User: A tyrosine on one of the target's helices lies in the site my nanobody faces. The target is an HTH HARE-type domain-containing protein from Mycoplasmopsis.

Target sequence: MKESGGCMKTMLSIALEYISEKSKDGKNIKFNDIFKEIKANLNDKWVAEAENKNLDFKDLETNKKGELYRLLTVDSRFVHKGNNEWTIRNGFEINK

Starting nanobody: EVQLVESGGGLVQAGGSLRLSCVASGIIIINHVLAWYRQPPGNERDWVATIFGDNIRYADSVKGRFTVSRDNAKNTLYLQMNSLEPEDTATYYCWDVLYDIWGQGTLVTVSS

The predicted pose of the binder on its target:
């Protein structure tokens, strides 16, 4: 893993990168596709978290989906296009 | 298996009230993002309200007239609809936003 520029992957950073890449051709991105990408990156951490907290993994996964939904709704870089489909605000990549 | 079942629809006079129910099974609703949508005849589904934890958001067209609540013991989401007008006529759907699961809908008809 590259370790430059605050390199720890977070749900927010994965979502920003994924949606930015996948929306380049004007497509809106389904919530569950975003979540699948995040899960692919963080699942080992979530398994460990569930074990440490004595949580059922499905309950923890639901909480992580809720976390993603909250992040998408409060962060102004994400734009909701209806039916839980998302894109990036037009100027985001220009203003990095 | 996750199921959402709406009920409580019917015919009501303008100015009247109805309470819709959405009974969930296979999930614990307090942990989910749930929404009410409605589909007027011949139109697309329109967002009505969303509940997530203690946060409830409403479409401008229903603010002050509609109230969302839930009964966690019954695993049921409610939509209290007051001051109904003919333009509220629609099939009303419950939606689990996180898992993209819809109920079958319940028809509300508001007559003048």
């Amino acid at each position: 893993m590259k370790e430059s520029g605050g390199c720890m992957k977070t749900m927010l950073s994965i979502a920003l990168e994924y949606i930015s890449e996948k929306s380049k051709d004007g497509k809106n991105i389904k919530f569950n596709d975003i979540f699948k990408e995040i899960k692919a990156n963080l699942n080992d951490k979530w398994v460990a978290e569930a074990e440490n907290k004595n949580l059922d993994f499905k309950d923890l996964e639901t909480n992580k989906k809720g976390e993603l939904y909250r992040l998408l709704t409060v962060d102004s870089r994400f734009v909701h296009k209806g039916n839980n489909e998302w894109t990036i605000r037009n100027g985001f990549e220009i203003n990095k | 298996e996750v199921q959402l079942v709406e009920s409580g629809g019917g015919l009501v006079q303008a100015g009247g009230s109805l309470r819709l129910s959405c009974v969930a099974s296979g999930i614990i609703i307090i942990n989910h993002v749930l929404a009410w949508y409605r589909q007027p005849p011949g139109n697309e589904r329109d967002w009505v309200a969303t509940i997530f934890g203690d946060n409830i958001r409403y479409a401008d067209s229903v603010k002050g007239r509609f109230t969302v609540s839930r009964d966690n013991a019954k695993n049921t989401l409610y939509l209290q609809m007051n001051s109904l007008e003919p333009e509220d006529t629609a099939t009303y759907y419950c939606w689990d936003v996180l898992y993209d699961i819809w109920g079958q809908g319940t028809l509300v008809t508001v007559s003048s």

How do they meet?

Reply: Every structure and outcome here is a computed prediction, plausible but unconfirmed by measurement. Positions run sequentially along each chain, without antibody numbering.

That tyrosine is target Y69, touched by all three binding loops: V33 in CDR1, F52 in CDR2, and V97 and L98 in CDR3. Binder H32 and Y99 reach target T62, while binder W95 lies against target loop residues N83 and N84. This nanobody is our template until a mutant improves on it.

User: How do F to L at position 52 and L to Y at position 98 alter the interaction?

Reply: The predicted interaction is greatly diminished. In the template, F52 covers target G66, Y69 and R70, while L98 nestles among target F31, K65, G66 and Y69. The mutant has no reliable pose, perhaps because it removes one well-fitted ring and crowds in another.

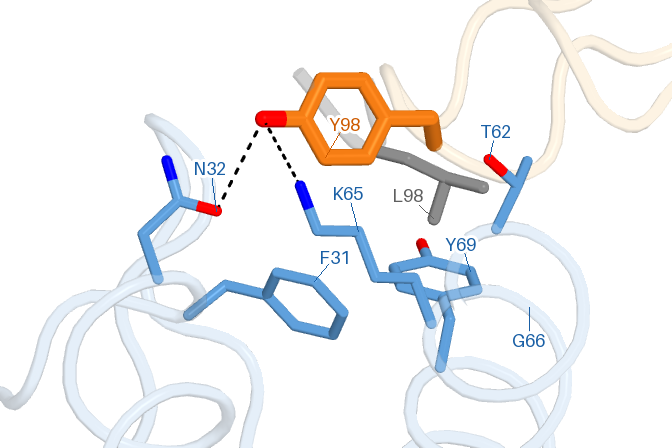
L to Y at position 98 near target F31, K65 and Y69, with the old side chain gray, the new orange and the target blue. The close-ups each come from a single predicted structure, whose polar contacts are dashed; the description keeps to bonds found in a majority of the models.

User: Which way does affinity move with V to L at position 33 and F to W at position 52?

Reply: Sharply downward, in the prediction. Binder V33 and F52 both touch target Y69, and both replacements are larger. Crowding is plausible, though the mutant cannot be placed with confidence.

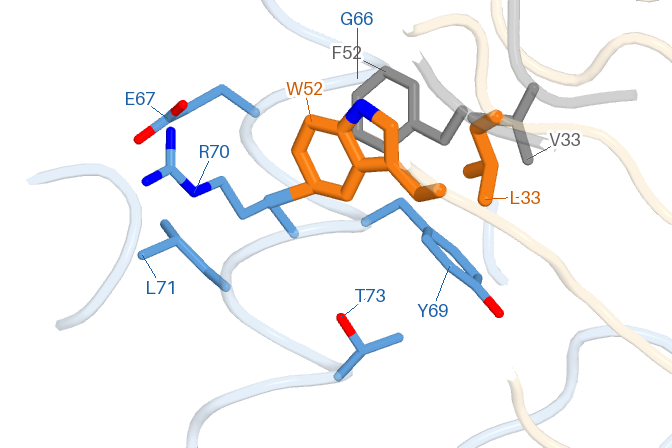
V to L at position 33 and F to W at position 52 beside target Y69 and R70.

User: Does the mutant with F to H at position 52 and L to K at position 98 bind less or more avidly than the template?

Reply: Far less avidly, as modelled. Two hydrophobic side chains around target Y69 become polar, one of them charged. Burying them probably costs more, but no dependable pose emerges to show it.

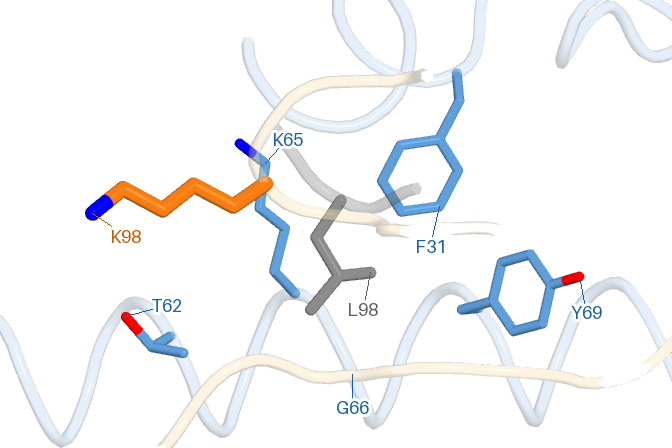
L to K at position 98 near target F31, K65 and Y69.

User: So if I introduce H to F at position 32 and Y to H at position 99, does binding go down?

Reply: Yes, predicted binding drops steeply. H32, in CDR1, rests on target T62, and binder Y99 hydrogen-bonds to that threonine while leaning on target K65. The shorter histidine may fail to reach, although the mutant's placement is uncertain and either mutation could be responsible.

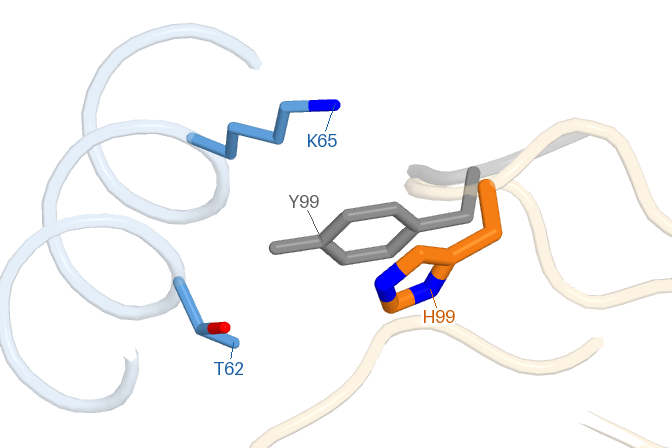
Y to H at position 99, overlaid on the template's pose, with target T62 and K65.

User: What would you expect from F to H at position 52 with V to S at position 97?

Reply: Expect much weaker binding. Binder V97 touches target Y69 and N84, and its backbone hydrogen-bonds to N84. Serine could keep that bond, but both mutations reduce the nonpolar surface available to the target tyrosine. No convincing pose remains.

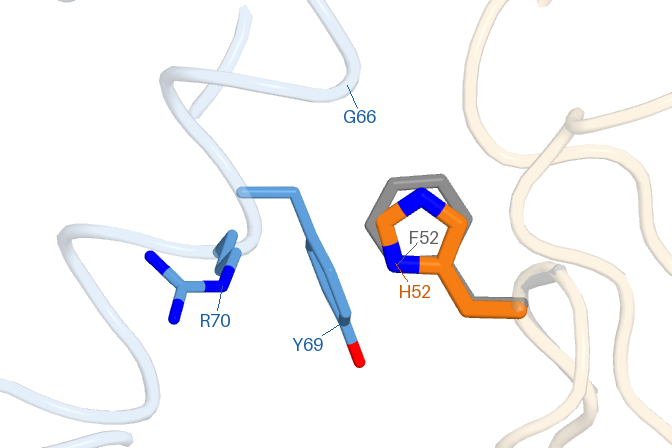
F to H at position 52, overlaid on the template's pose, with target G66, Y69 and R70.

User: State how T to S at position 50 and Y to F at position 99 alter the interaction.

Reply: It is predicted to be greatly diminished. T50, in CDR2, only grazes target Y69 and loses a methyl group. Binder Y99 loses its hydroxyl and therefore its means of hydrogen-bonding to target T62. That may matter, but with the pose unresolved, these small changes do not clearly explain so large a loss.

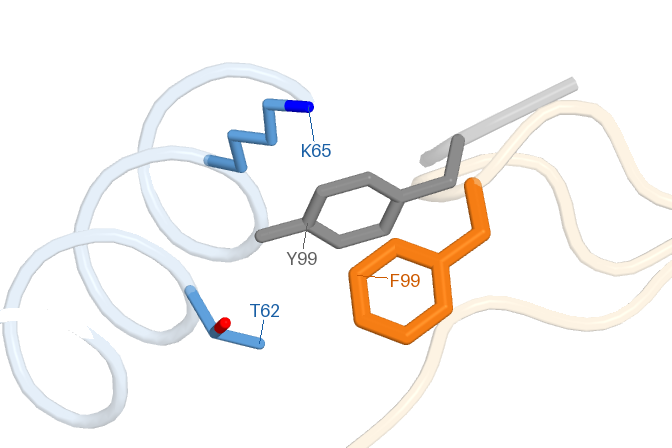
Y to F at position 99 beside target T62 and K65.

User: Where does affinity go with F to H at position 52 and Y to R at position 99?

Reply: Computed affinity goes far down, with no settled pose. Histidine offers target Y69 a smaller, more polar ring, and arginine could put a positive charge beside target K65, where the binder's tyrosine lies.

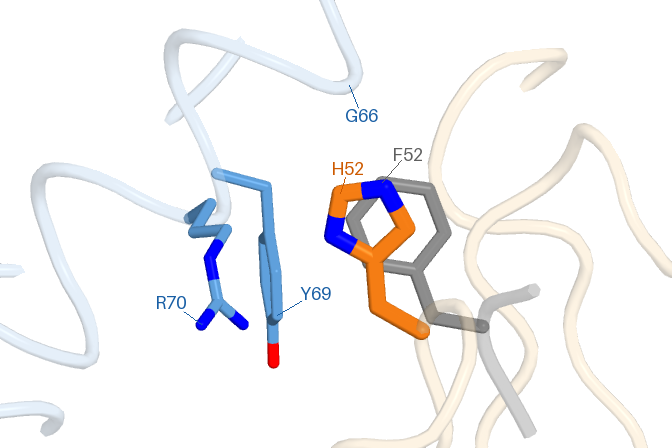
F to H at position 52 beside target G66, Y69 and R70.

User: Is binding less or more avid with F to Y at position 52 and L to V at position 98?

Reply: Much less avid, by prediction. The added hydroxyl may fit poorly where F52 meets the target helix, and valine may fall short of the leucine's reach toward target F31. Even these conservative swaps leave the binder's position unclear.

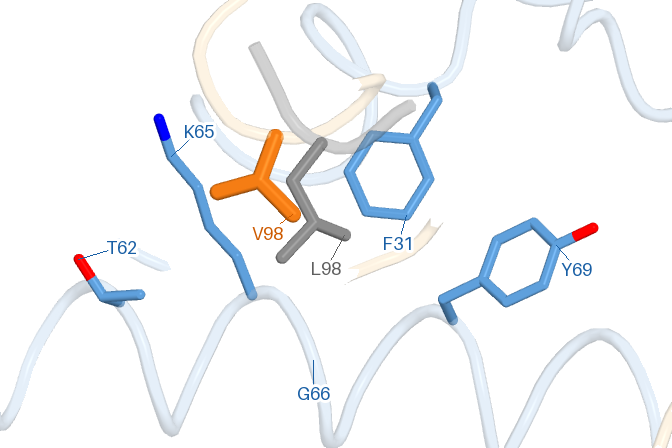
L to V at position 98 near target F31, K65 and Y69.

User: If I introduce L to K at position 98 and Y to L at position 99, does binding fall?

Reply: Yes, modelled binding falls heavily. The new lysine would bring like charge toward target K65, and leucine's side chain cannot hydrogen-bond to target T62. These are inferences from the template, since the mutant lacks a trustworthy pose.

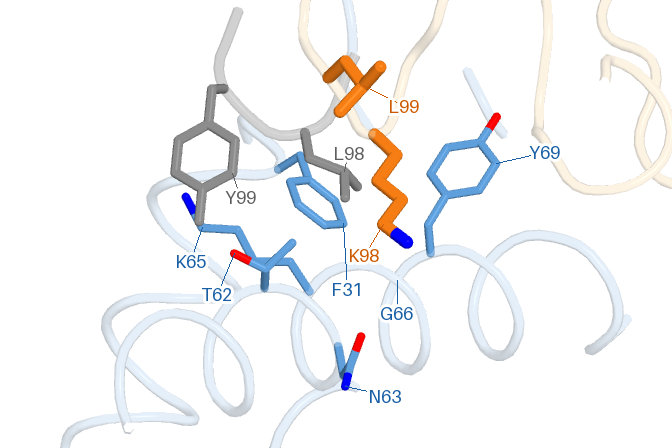
L to K at position 98 and Y to L at position 99 near target T62, K65 and Y69.

User: What should I expect from R to D at position 57 and V to L at position 97?

Reply: Expect stronger binding, probably. R57, in CDR2, has no steady partner, whereas D57 touches and hydrogen-bonds to H80 on a target strand. A carboxylate suits a histidine donor. The longer L97 still meets target Y69 and N84 and adds hydrophobic contact with target F31, though the backbone bond is gone.

The pose also shifts. Framework W47 gains target H80, G82 and N83, while binder H32, F52 and W95 lose target T62, G66 and N83, respectively. Neither mutation can be credited alone, and both enter the template.

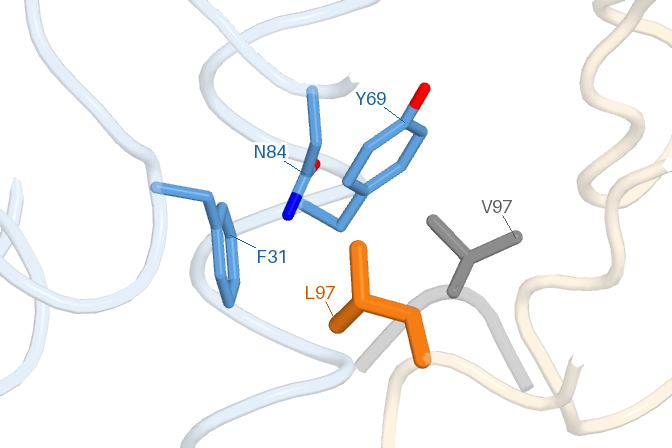
V to L at position 97 among target F31, Y69 and N84.

User: How do T to E at position 50 and F to S at position 52 alter the interaction?

Reply: The predicted interaction is diminished. Where binder T50 only brushes target Y69 and H80, E50 hydrogen-bonds to both. However, S52 keeps target Y69 without reaching R70, and binder L97 loses target N84. The new bonds apparently fail to repay the lost packing or the cost of stripping water from glutamate.

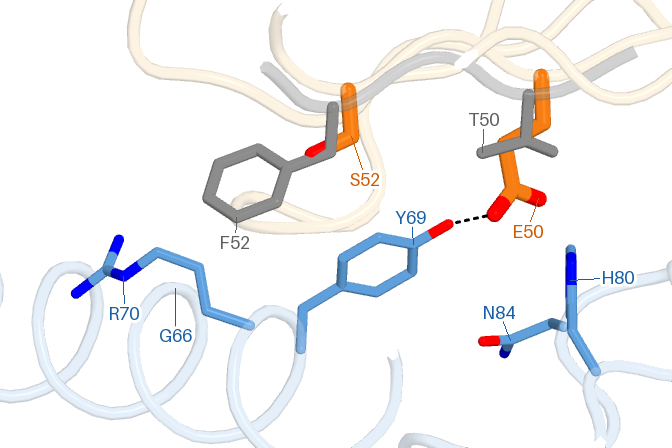
T to E at position 50 and F to S at position 52 near target Y69, R70 and H80.

User: Which direction does affinity take with L to Y at position 97 and L to D at position 98?

Reply: Steeply downward, as computed. The template's L97 sits among target F31, Y69 and N84, and its L98 now lies along target T62, K65 and G66. Tyrosine may be too bulky and aspartate too polar for these spots, and no reliable arrangement appears.

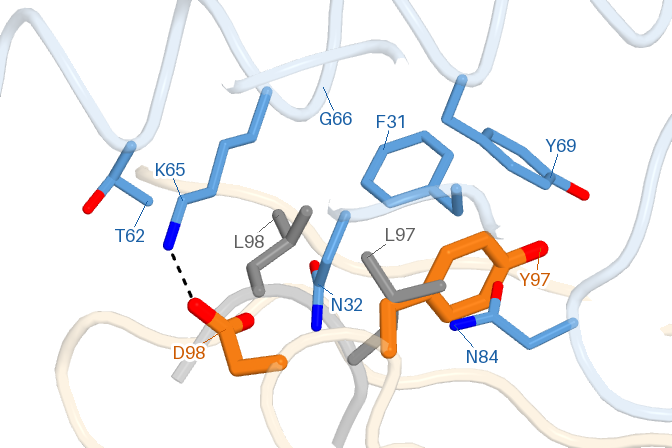
L to Y at position 97 and L to D at position 98 near target F31, K65 and Y69.

User: With G to Y at position 53 and Y to K at position 99, does it bind less or more avidly?

Reply: More avidly, the prediction says. G53, in CDR2, has no consistent contact, but Y53 lies against target R70, and aromatic rings pair well with arginine. Binder Y99 touches target K58 and T62 in this template, with no hydrogen bond, and K99 keeps only T62. The new ring is a plausible source of the gain, but its effect is not isolated. Both mutations join the template.

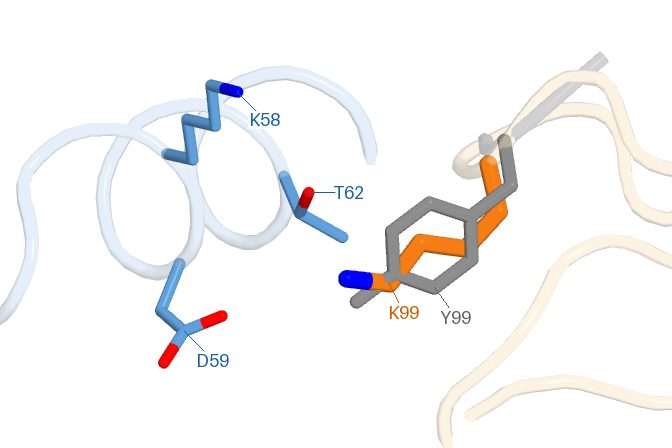
Y to K at position 99 near target K58, D59 and T62.

User: So with L to N at position 98 and K to S at position 99, does binding go down?

Reply: Yes, predicted binding drops sharply. N98 trades some of leucine's helix packing for hydrogen bonds to target K65 and the backbone of T62, while S99 lets go of that threonine. Binder Y37 and T50 gain bonds to target N84, and target Y69 gains binder T50 but loses L97. Extra hydrogen bonds seem a poor exchange for the leucines' packing.

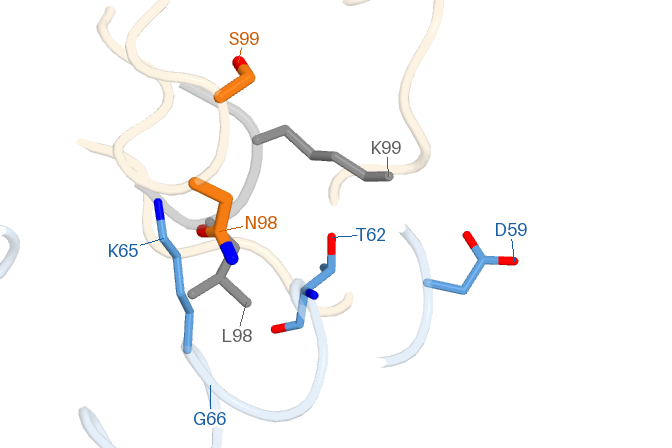
L to N at position 98 and K to S at position 99 near target T62, K65 and G66.

User: What would you expect with Y to W at position 53 and L to D at position 97?

Reply: Expect far weaker binding, with no well-defined pose. Tryptophan might still cover target R70 as tyrosine does, but aspartate would put a charge against target F31 and Y69. That seems the likelier problem, though the two are not separated.

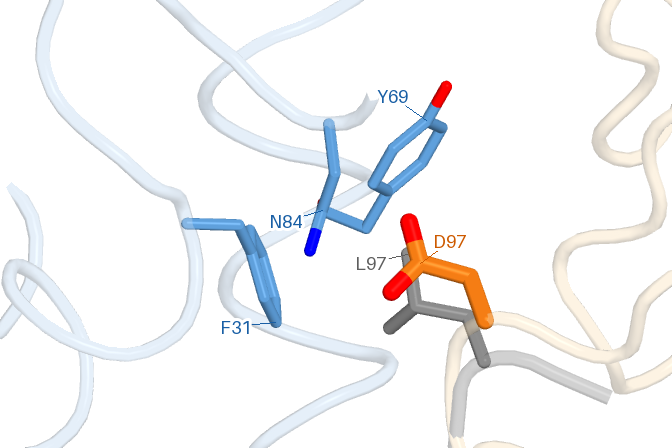
L to D at position 97 among target F31, Y69 and N84.

User: State how F to Q at position 52 and L to A at position 97 alter the interaction.

Reply: The modelled interaction is greatly diminished. Glutamine removes the ring against target Y69 and R70, and alanine probably leaves a gap beside target F31. Losing both supports may be why the binder finds no clear position.

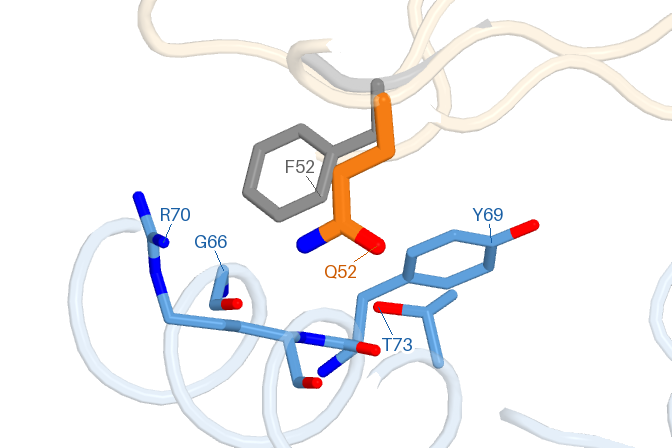
F to Q at position 52, overlaid on the template's pose, with target Y69, R70 and T73.

User: Which way does affinity move with V to G at position 33 and F to K at position 52?

Reply: Far downward, in the prediction. Binder V33 and F52 both rest on target Y69, and neither replacement does. In a different pose, K52 touches target T73 and hydrogen-bonds to the backbone of target L72, D75 and F78, apparently without making up for the lost packing.

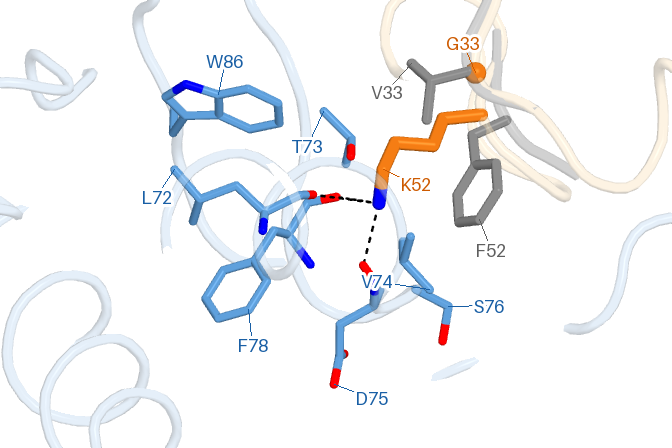
V to G at position 33 and F to K at position 52, with the template overlaid on the new pose, near target L72, T73, D75 and F78.

User: Which design comes out best overall?

Reply: The current template: EVQLVESGGGLVQAGGSLRLSCVASGIIIINHVLAWYRQPPGNERDWVATIFYDNIDYADSVKGRFTVSRDNAKNTLYLQMNSLEPEDTATYYCWDLLKDIWGQGTLVTVSS

It carries G to Y at position 53, R to D at position 57, V to L at position 97 and Y to K at position 99. It is predicted to bind far better than the start, with a confidently modelled interface.

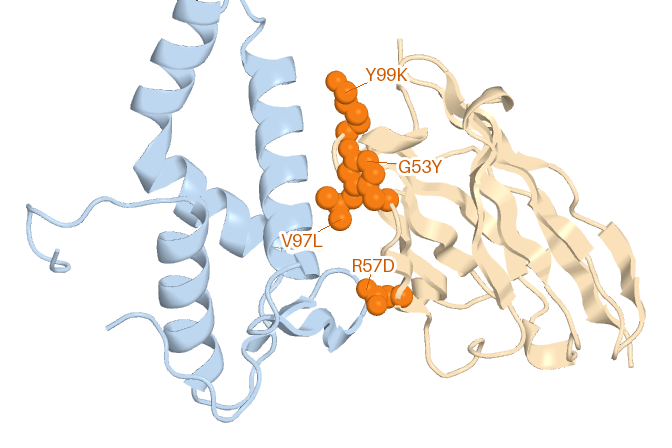
The final complex, with the target pale blue, the binder pale orange and side chains that differ from the start as orange spheres.

User: What does this target want from a binder?

Reply: The predictions favor hydrophobic cover around target Y69, supplied by a compact V33, an aromatic F52 and an L97 that also reaches target F31. Beside them, binder L98 lies along target T62, K65 and G66.

Around that core, they favor a design with an aromatic at position 53 against target R70 and a hydrogen-bond acceptor at 57 for target H80. Binder W47, Y37 and W95 engage the target's strand and loop from H80 to N84, binder N55 touches target T73, and lysine is accommodated at 99 beside target T62.

They disfavor polar or charged replacements at binder positions 52, 97 and 98, even when hydrogen bonds are gained, and mutants that resize V33, F52 or L98 also fare poorly. Since every mutation comes paired, each single-position preference remains an inference.